Designing a minibinder against the non-specific lipid-transfer protein of Gossypium hirsutum

Target sequence: AVTSGQVTNSLAPCINYLRGSGAGAVPPGCCTGIKSLNSAAQTTPVRQAACRCIKSAAAGITGINFGLASGLPGKCGVNIPYKISPSTDCNSVK

Starting binder: SRKEAIREMLSEFRAQLEKYRKAGDRDIAEQTFIVFRAMLKKVLGASEDDLANNRRIHNKYMRLLQ

In silico complex, binder last:
Amino acid sequence: AVTSGQVTNSLAPCINYLRGSGAGAVPPGCCTGIKSLNSAAQTTPVRQAACRCIKSAAAGITGINFGLASGLPGKCGVNIPYKISPSTDCNSVK
Amino acid sequence: SRKEAIREMLSEFRAQLEKYRKAGDRDIAEQTFIVFRAMLKKVLGASEDDLANNRRIHNKYMRLLQ
């Protein structure tokens, strides 16, 4: 299972990018973390749990640009079948 | 349990800050604090005492990075 600690550890390098304009390159540690989470989330229940954890944590962080968050997996070359946004339905995640 | 999860989160936070202290990466240490605080508050429902502890740990490591 993916814990909230693992999510936190993997996504911490992304935060300055997500709170900025998106003009610069995605930090390498950010993409590494996203890839690690994607690899660790091997089953539908685990992916749904990670989705809920990410969604809740993002809601608690001031200044997150959710447009940048939505595009971030693609910029890191990771296919994540849902958007990271306050409106994401984590129950629909496969 | 929730209390155990909060304890583990604070332990992981300390370990991550030590890693970034060794690397000298002040910016990532700040980002780490932001994310861990959000997790403690919004996901785990941590008390104000736990959040104060999270901030105390962060302040300690930021001093060490100077």
């Amino acid at each position: 299972a993916v814990t909230s600690g693992q999510v936190t550890n993997s996504l911490a390098p992304c935060i300055n990018y997500l709170r900025g304009s998106g003009a610069g390159a995605v930090p390498p540690g950010c993409c590494t973390g996203i890839k690690s989470l994607n690899s660790a989330a091997q089953t539908t229940p685990v992916r749904q749990a990670a989705c809920r954890c990410i969604k809740s944590a993002a809601a608690g962080i001031t200044g997150i640009n959710f447009g940048l968050a939505s595009g971030l997996p693609g910029k890191c070359g990771v296919n994540i079948p849902y958007k990271i946004s306050p409106s994401t339905d984590c129950n629909s995640v496969k | 349990s929730r209390k155990e999860a909060i304890r583990e989160m604070l332990s992981e936070f300390r370990a991550q800050l030590e890693k970034y202290r060794k690397a000298g990466d002040r910016d990532i240490a700040e980002q780490t604090f932001i994310v861990f605080r959000a997790m403690l508050k919004k996901v785990l429902g941590a008390s104000e005492d736990d959040l104060a502890n999270n901030r105390r740990i962060h302040n300690k490591y930021m001093r060490l990075l100077q």

All structures and outcomes here are computed predictions, with no experimental confirmation.

1. The first variant changes binder isoleucine 28, which rests against target Pro13 from helix 2, to leucine. The predicted interaction benefits, and this variant becomes the incumbent, the design that subsequent replacements build on. Leu28 still touches Pro13, so its different branching probably just fits the proline ring better.

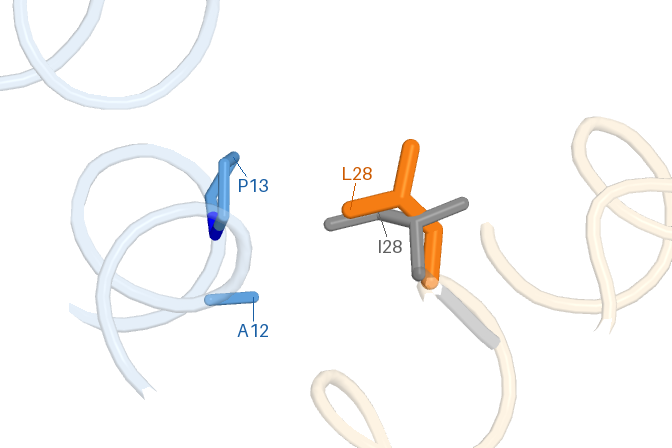
Isoleucine 28 to leucine beside target Ala12 and Pro13, with the old side chain gray, the new one orange and target residues blue. The close-ups each come from a single predicted structure, whose polar contacts are dashed; a bond that most other predictions lack is treated as absent in the text.

2. Next is aspartate 27 to serine, at a helix 2 position that grazes target Asn16. Predicted binding holds about level, and the incumbent stays. Ser27 makes a hydrogen bond to Asn16, which may gain little over bonding to water.

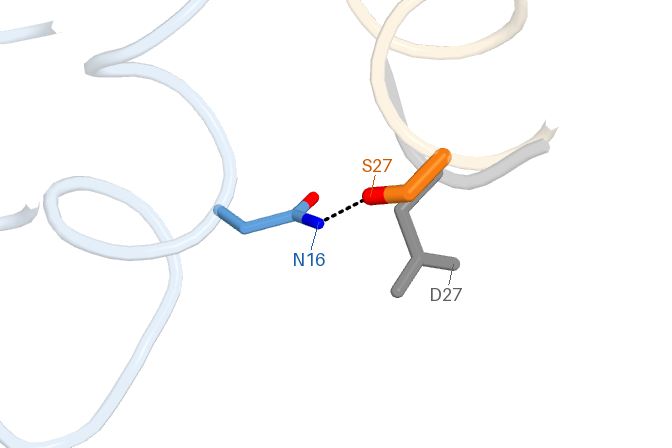
Aspartate 27 to serine, with target Asn16.

3. Leucine 28 to isoleucine, at target Pro13, comes with valine 35 to leucine, where helix 2 meets target Thr8, Ala12 and Ile15. Binding after this pair is sharply reduced in the prediction, and no reliable docking emerges. Since the starting design accommodates Ile28, the shape of Leu35 is the likelier problem.

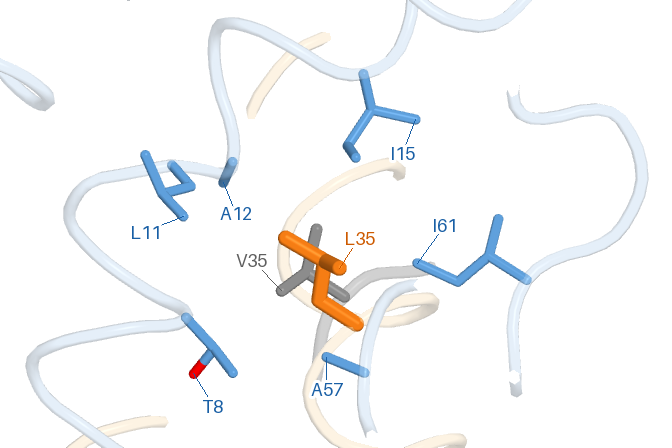
Valine 35 to leucine among target Thr8, Leu11, Ala12 and Ile15.

4. This variant combines leucine 28 to lysine, isoleucine 34 to methionine and phenylalanine 36 to tyrosine. On the target, Leu28 touches Pro13, Ile34 touches Ile15 and Ile61, and Phe36 touches Thr8. The modelled interaction suffers badly. The binder's placement becomes uncertain, perhaps through disrupted nonpolar packing, though no single replacement can be blamed.

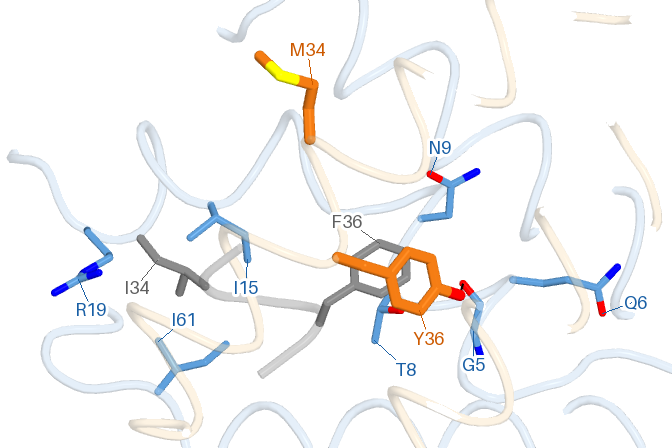
Phenylalanine 36 to tyrosine and isoleucine 34 to methionine, near target Thr8, Asn9, Ile15 and Ile61.

5. Here the only replacement is leucine 28 to methionine, again opposite target Pro13. Predicted binding worsens. There is no dependable structure to read, but a longer, more flexible chain may sit less securely on the ring.

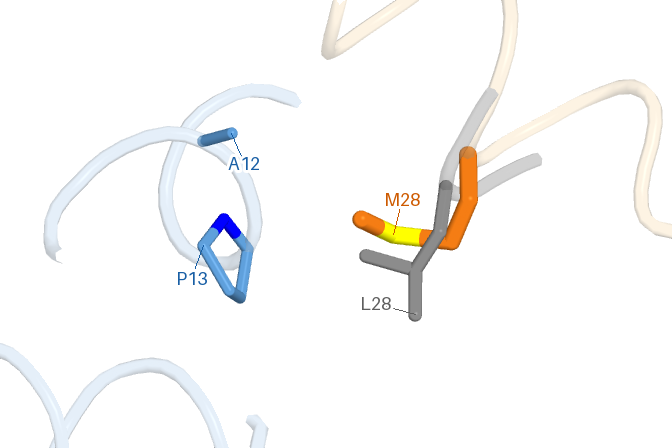
Leucine 28 to methionine, with target Ala12 and Pro13.

6. Isoleucine 34 to valine shortens a side chain lying against target Ile15 and Ile61. Computed binding afterward is essentially unchanged, and the incumbent keeps isoleucine. Val34 reaches only Ile61, suggesting that the Ile15 contact from this position is dispensable.

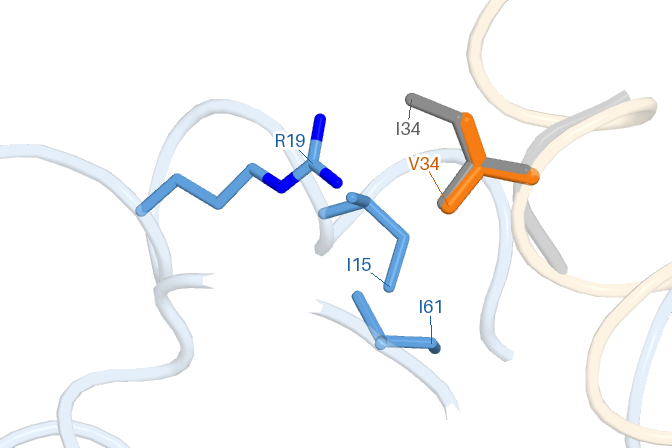
Isoleucine 34 to valine, with target Ile15, Arg19 and Ile61.

7. Alanine 38 to tryptophan alters the point where helix 2 meets target Ala57, Gly60 and Ile61. The predicted interaction suffers greatly, leaving no credible arrangement of the pair. Alanine and glycine allow backbones to approach closely, so there is probably no room for an indole ring.

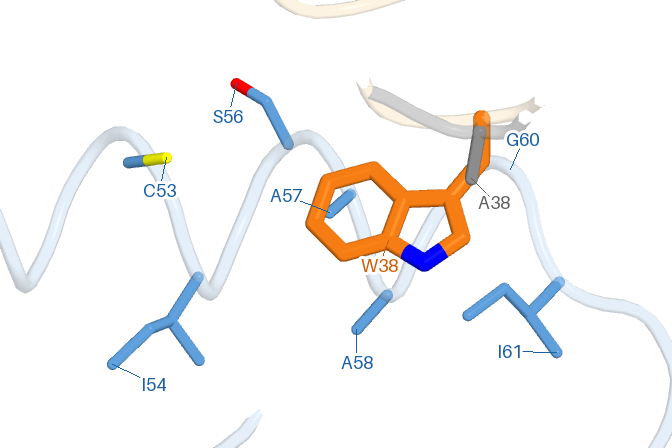
Alanine 38 to tryptophan, overlaid on the incumbent's pose near target Ala57, Gly60 and Ile61.

8. Now leucine 28 to glycine, at target Pro13, accompanies alanine 38 to leucine, at target Ala57, Gly60 and Ile61. Modelled binding worsens severely, and the binder cannot be placed with confidence. Crowding at 38 would agree with the tryptophan result, but glycine also removes packing and tends to destabilize helices.

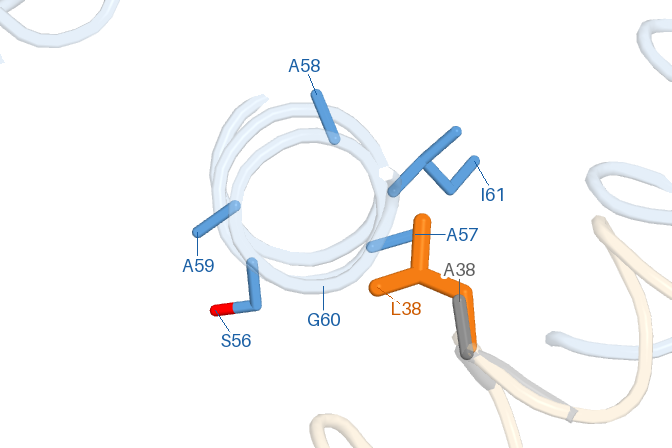
Alanine 38 to leucine, overlaid on the incumbent's pose near target Ala57, Gly60 and Ile61.

9. Valine 35 to isoleucine is paired with valine 43 to leucine, further along helix 2. Val35 touches target Thr8, Ala12 and Ile15, while Val43 touches target Cys53, Ser56 and Ala57. Binding after these replacements is predicted to improve, and both enter the incumbent. Ile35 adds target Leu11, Ala57 and Ile61, whereas Leu43 keeps only Ser56. Binder Lys42 also gains target Ala59, and binder Met39 loses target Val7. Broader hydrophobic packing may explain the gain, but neither replacement is tested alone.

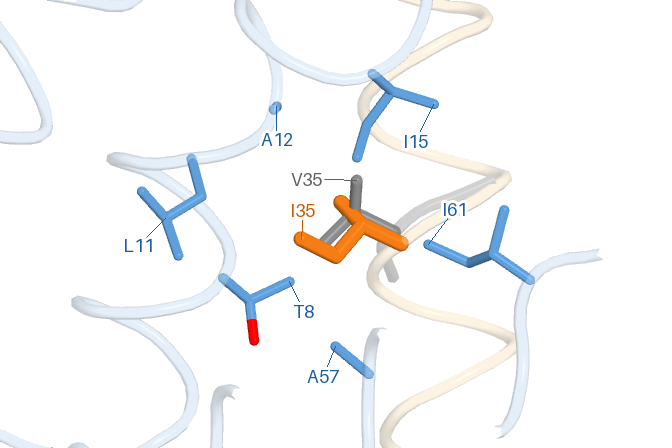
Valine 35 to isoleucine among target Thr8, Leu11, Ala12, Ile15, Ala57 and Ile61.

10. The replacements are glutamine 31 to phenylalanine, isoleucine 35 to lysine and methionine 39 to glutamate, all in helix 2. Gln31 lies against target Pro13, Ile15 and Asn16 and hydrogen-bonds to the backbone of the last two. Ile35 fills the patch just described, and Met39 touches target Cys53. The computed interaction suffers heavily, with no trustworthy docking. Lost hydrogen bonds and charges placed on largely nonpolar surface are both plausible causes.

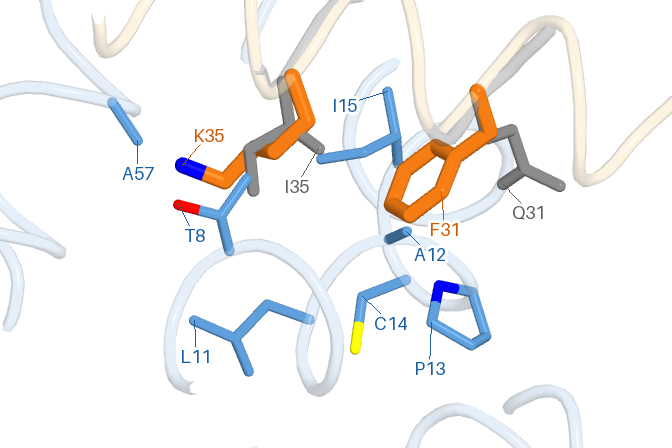
Glutamine 31 to phenylalanine and isoleucine 35 to lysine, overlaid on the incumbent's pose near target Thr8, Ala12, Pro13 and Ile15.

11. Tyrosine 20 to asparagine, where helix 1 brushes target Asn9, joins glutamine 31 to methionine and isoleucine 34 to lysine. Gln31 bonds to the target backbone, and Ile34 touches target Ile61. Predicted binding worsens greatly, and the contacts cannot be read reliably. Methionine cannot reproduce glutamine's hydrogen bonds, which may matter, although the other replacements could contribute too.

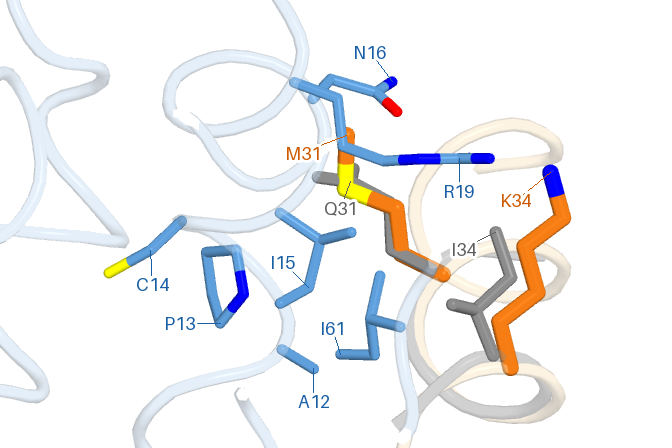
Glutamine 31 to methionine and isoleucine 34 to lysine, overlaid on the incumbent's pose near target Ile15, Asn16 and Ile61.

12. Glutamine 31 to methionine now comes with isoleucine 35 to methionine and methionine 39 to glutamate. The old residues meet the target at the Ile15 and Asn16 backbone, the patch around Leu11, and Cys53, respectively. Expected binding afterward is far weaker, with no convincing complex. The missing amide and the new charge are reasonable suspects, but their effects cannot be separated from that of Met35.

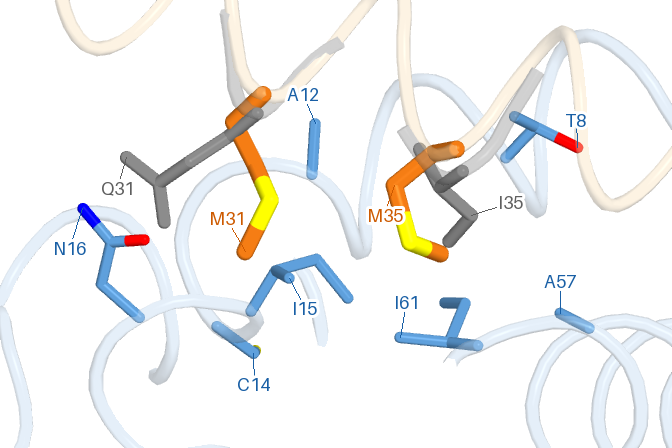
Isoleucine 35 to methionine and glutamine 31 to methionine, overlaid on the incumbent's pose near target Thr8, Ile15 and Asn16.

13. This variant has methionine 9 to histidine in helix 1, plus isoleucine 35 to valine and phenylalanine 36 to serine. On the target, Met9 touches Ser4 and Gly5, Ile35 covers the patch around Leu11, and Phe36 touches Thr8 and Asn9. The predicted interaction benefits greatly, and all three pass into the incumbent. His9 contacts and hydrogen-bonds to target Ser4, Val35 keeps target Thr8 and Ile15, and Ser36 only skims Thr8. Binder Glu12 gains a hydrogen bond to target Thr3, while binder Gln31 and Met39 pick up target Ala12 and Val7, respectively. Less bulk may let helix 1 settle into polar contacts, though the credit belongs to the set.

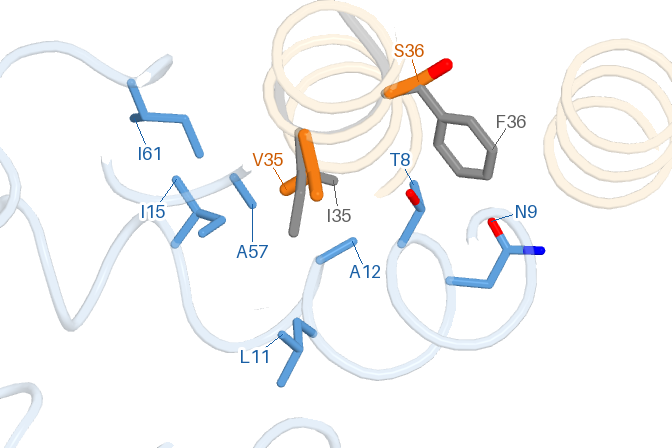
Isoleucine 35 to valine and phenylalanine 36 to serine, near target Thr8, Asn9 and Ile15.

14. Next comes glutamine 31 to valine alone. The glutamine touches target Ala12, Ile15 and Asn16 and still makes its backbone hydrogen bonds. Modelled binding worsens drastically, and the binder's position is unresolved. A short nonpolar side chain cannot make those bonds, supporting the idea that they anchor the helix.

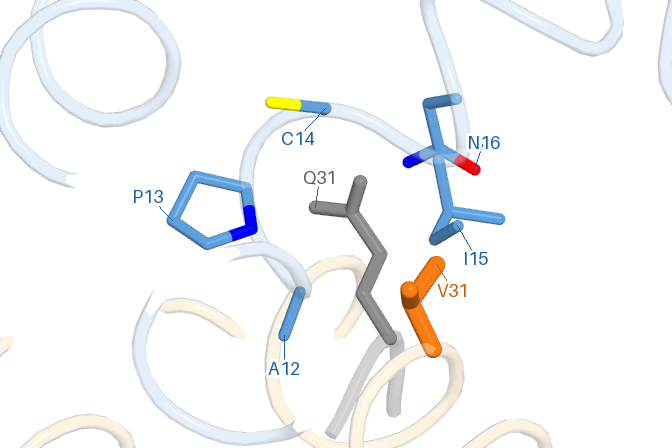
Glutamine 31 to valine, with target Ala12, Ile15 and Asn16.

15. Histidine 9 to tyrosine changes the partner of target Ser4, and leucine 43 to proline changes a residue now resting on target Arg52, Cys53 and Ser56. Binding after both is predicted to be much reduced. Tyr9 moves to target Gly5 and hydrogen-bonds to target Thr8, while Pro43 retains only Ser56. Despite some new contacts elsewhere, binder Lys42 loses target Ser56, Ala59 and Gly60. Proline may distort this part of helix 2, though losing the Ser4 bond could also count.

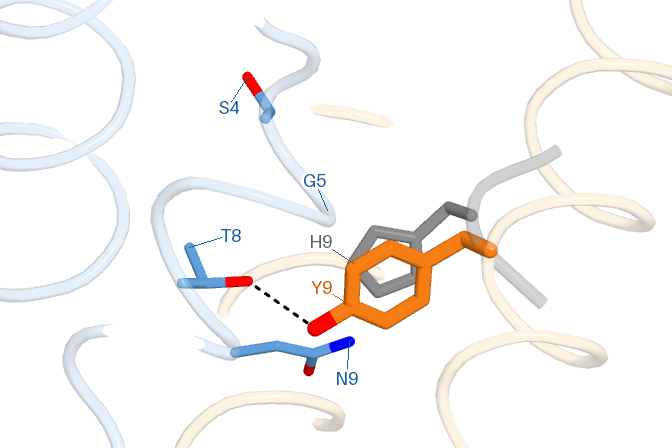
Histidine 9 to tyrosine, with target Ser4, Gly5, Thr8 and Asn9.

16. Glutamate 8 to tyrosine, in helix 1, is combined with valine 35 to methionine and lysine 42 to tyrosine. On the target, Glu8 grazes Thr3, Val35 touches Thr8 and Ile15, and Lys42 lies along Ser56, Ala59 and Gly60. The computed interaction suffers. Tyr8 rests on Thr3, Met35 adds target Leu11, Ala57 and Ile61, and Tyr42 adds a backbone hydrogen bond to Ser56. Helix 1 gains hydrogen bonds too, but binder Ala38, Met39 and Leu43 lose target Ala57, Val7 and Ser56, respectively. The extra bulk may unseat helix 2, although the contacts do not settle the cause.

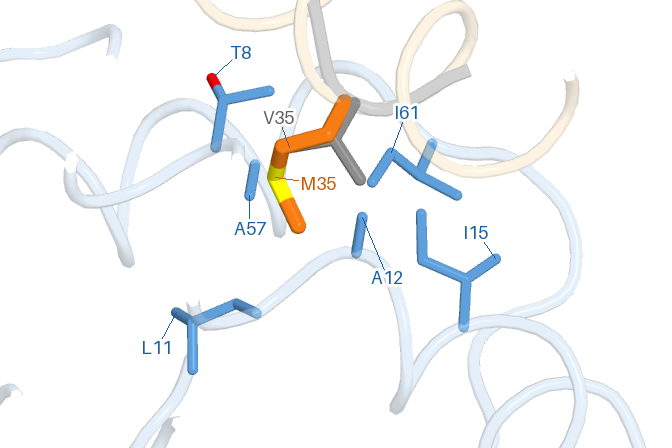
Valine 35 to methionine among target Thr8, Leu11, Ile15, Ala57 and Ile61.

17. Glutamine 31 to threonine puts a smaller polar residue at the position that bonds to the backbone of target Ile15 and Asn16. Predicted binding worsens sharply. Thr31 touches target Ala12 and Ile15 but bonds to the Ala12 backbone instead. Polarity alone seems insufficient without glutamine's reach and amide group.

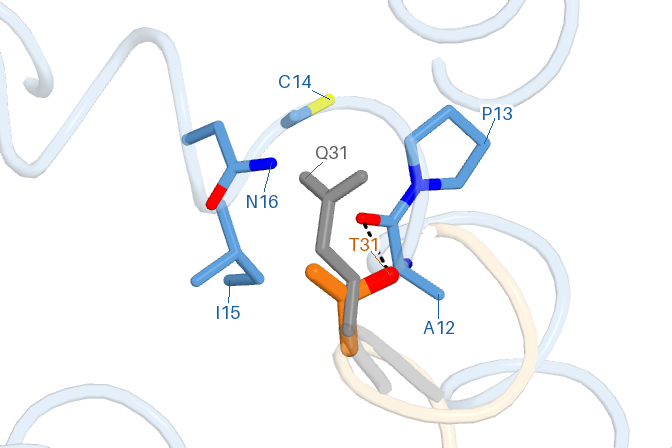
Glutamine 31 to threonine, with target Ala12, Ile15 and Asn16.

The best design is variant 13, which has a confidently modelled interface and is predicted to bind far better than the start. It differs from the start at His9, Leu28, Ser36 and Leu43.

Final binder: SRKEAIREHLSEFRAQLEKYRKAGDRDLAEQTFIVSRAMLKKLLGASEDDLANNRRIHNKYMRLLQ

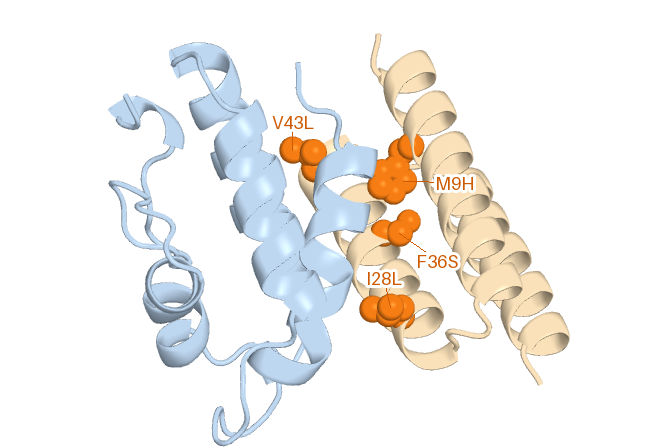
The final complex, with the target pale blue, the binder pale orange and side chains that differ from the start as orange spheres.

The predictions favor a binder whose helix 2 carries most of the interface. They call for glutamine at 31 to reach the backbone of target Ile15 and Asn16, a small alanine at 38 against target Ala57, Gly60 and Ile61, and leucine at 28 on target Pro13. Valine or isoleucine suits binder positions 34 and 35, which face target Ile61 and Ile15, respectively.

With support only from combined replacements, the predictions also favor nonpolar Met39 and Leu43 near target Cys53, a small serine at 36, and histidine at 9 bonding to target Ser4. In the best design, binder Glu12 also bonds to target Thr3, and binder Lys42 lies along target Ser56, Ala59 and Gly60.

They argue against replacing Gln31, adding bulk at 38 or using methionine at 28. Less directly, they discourage charges at 34, 35 or 39, leucine or methionine at 35, and proline at 43. Extra contacts alone do not reliably improve predicted binding to this target.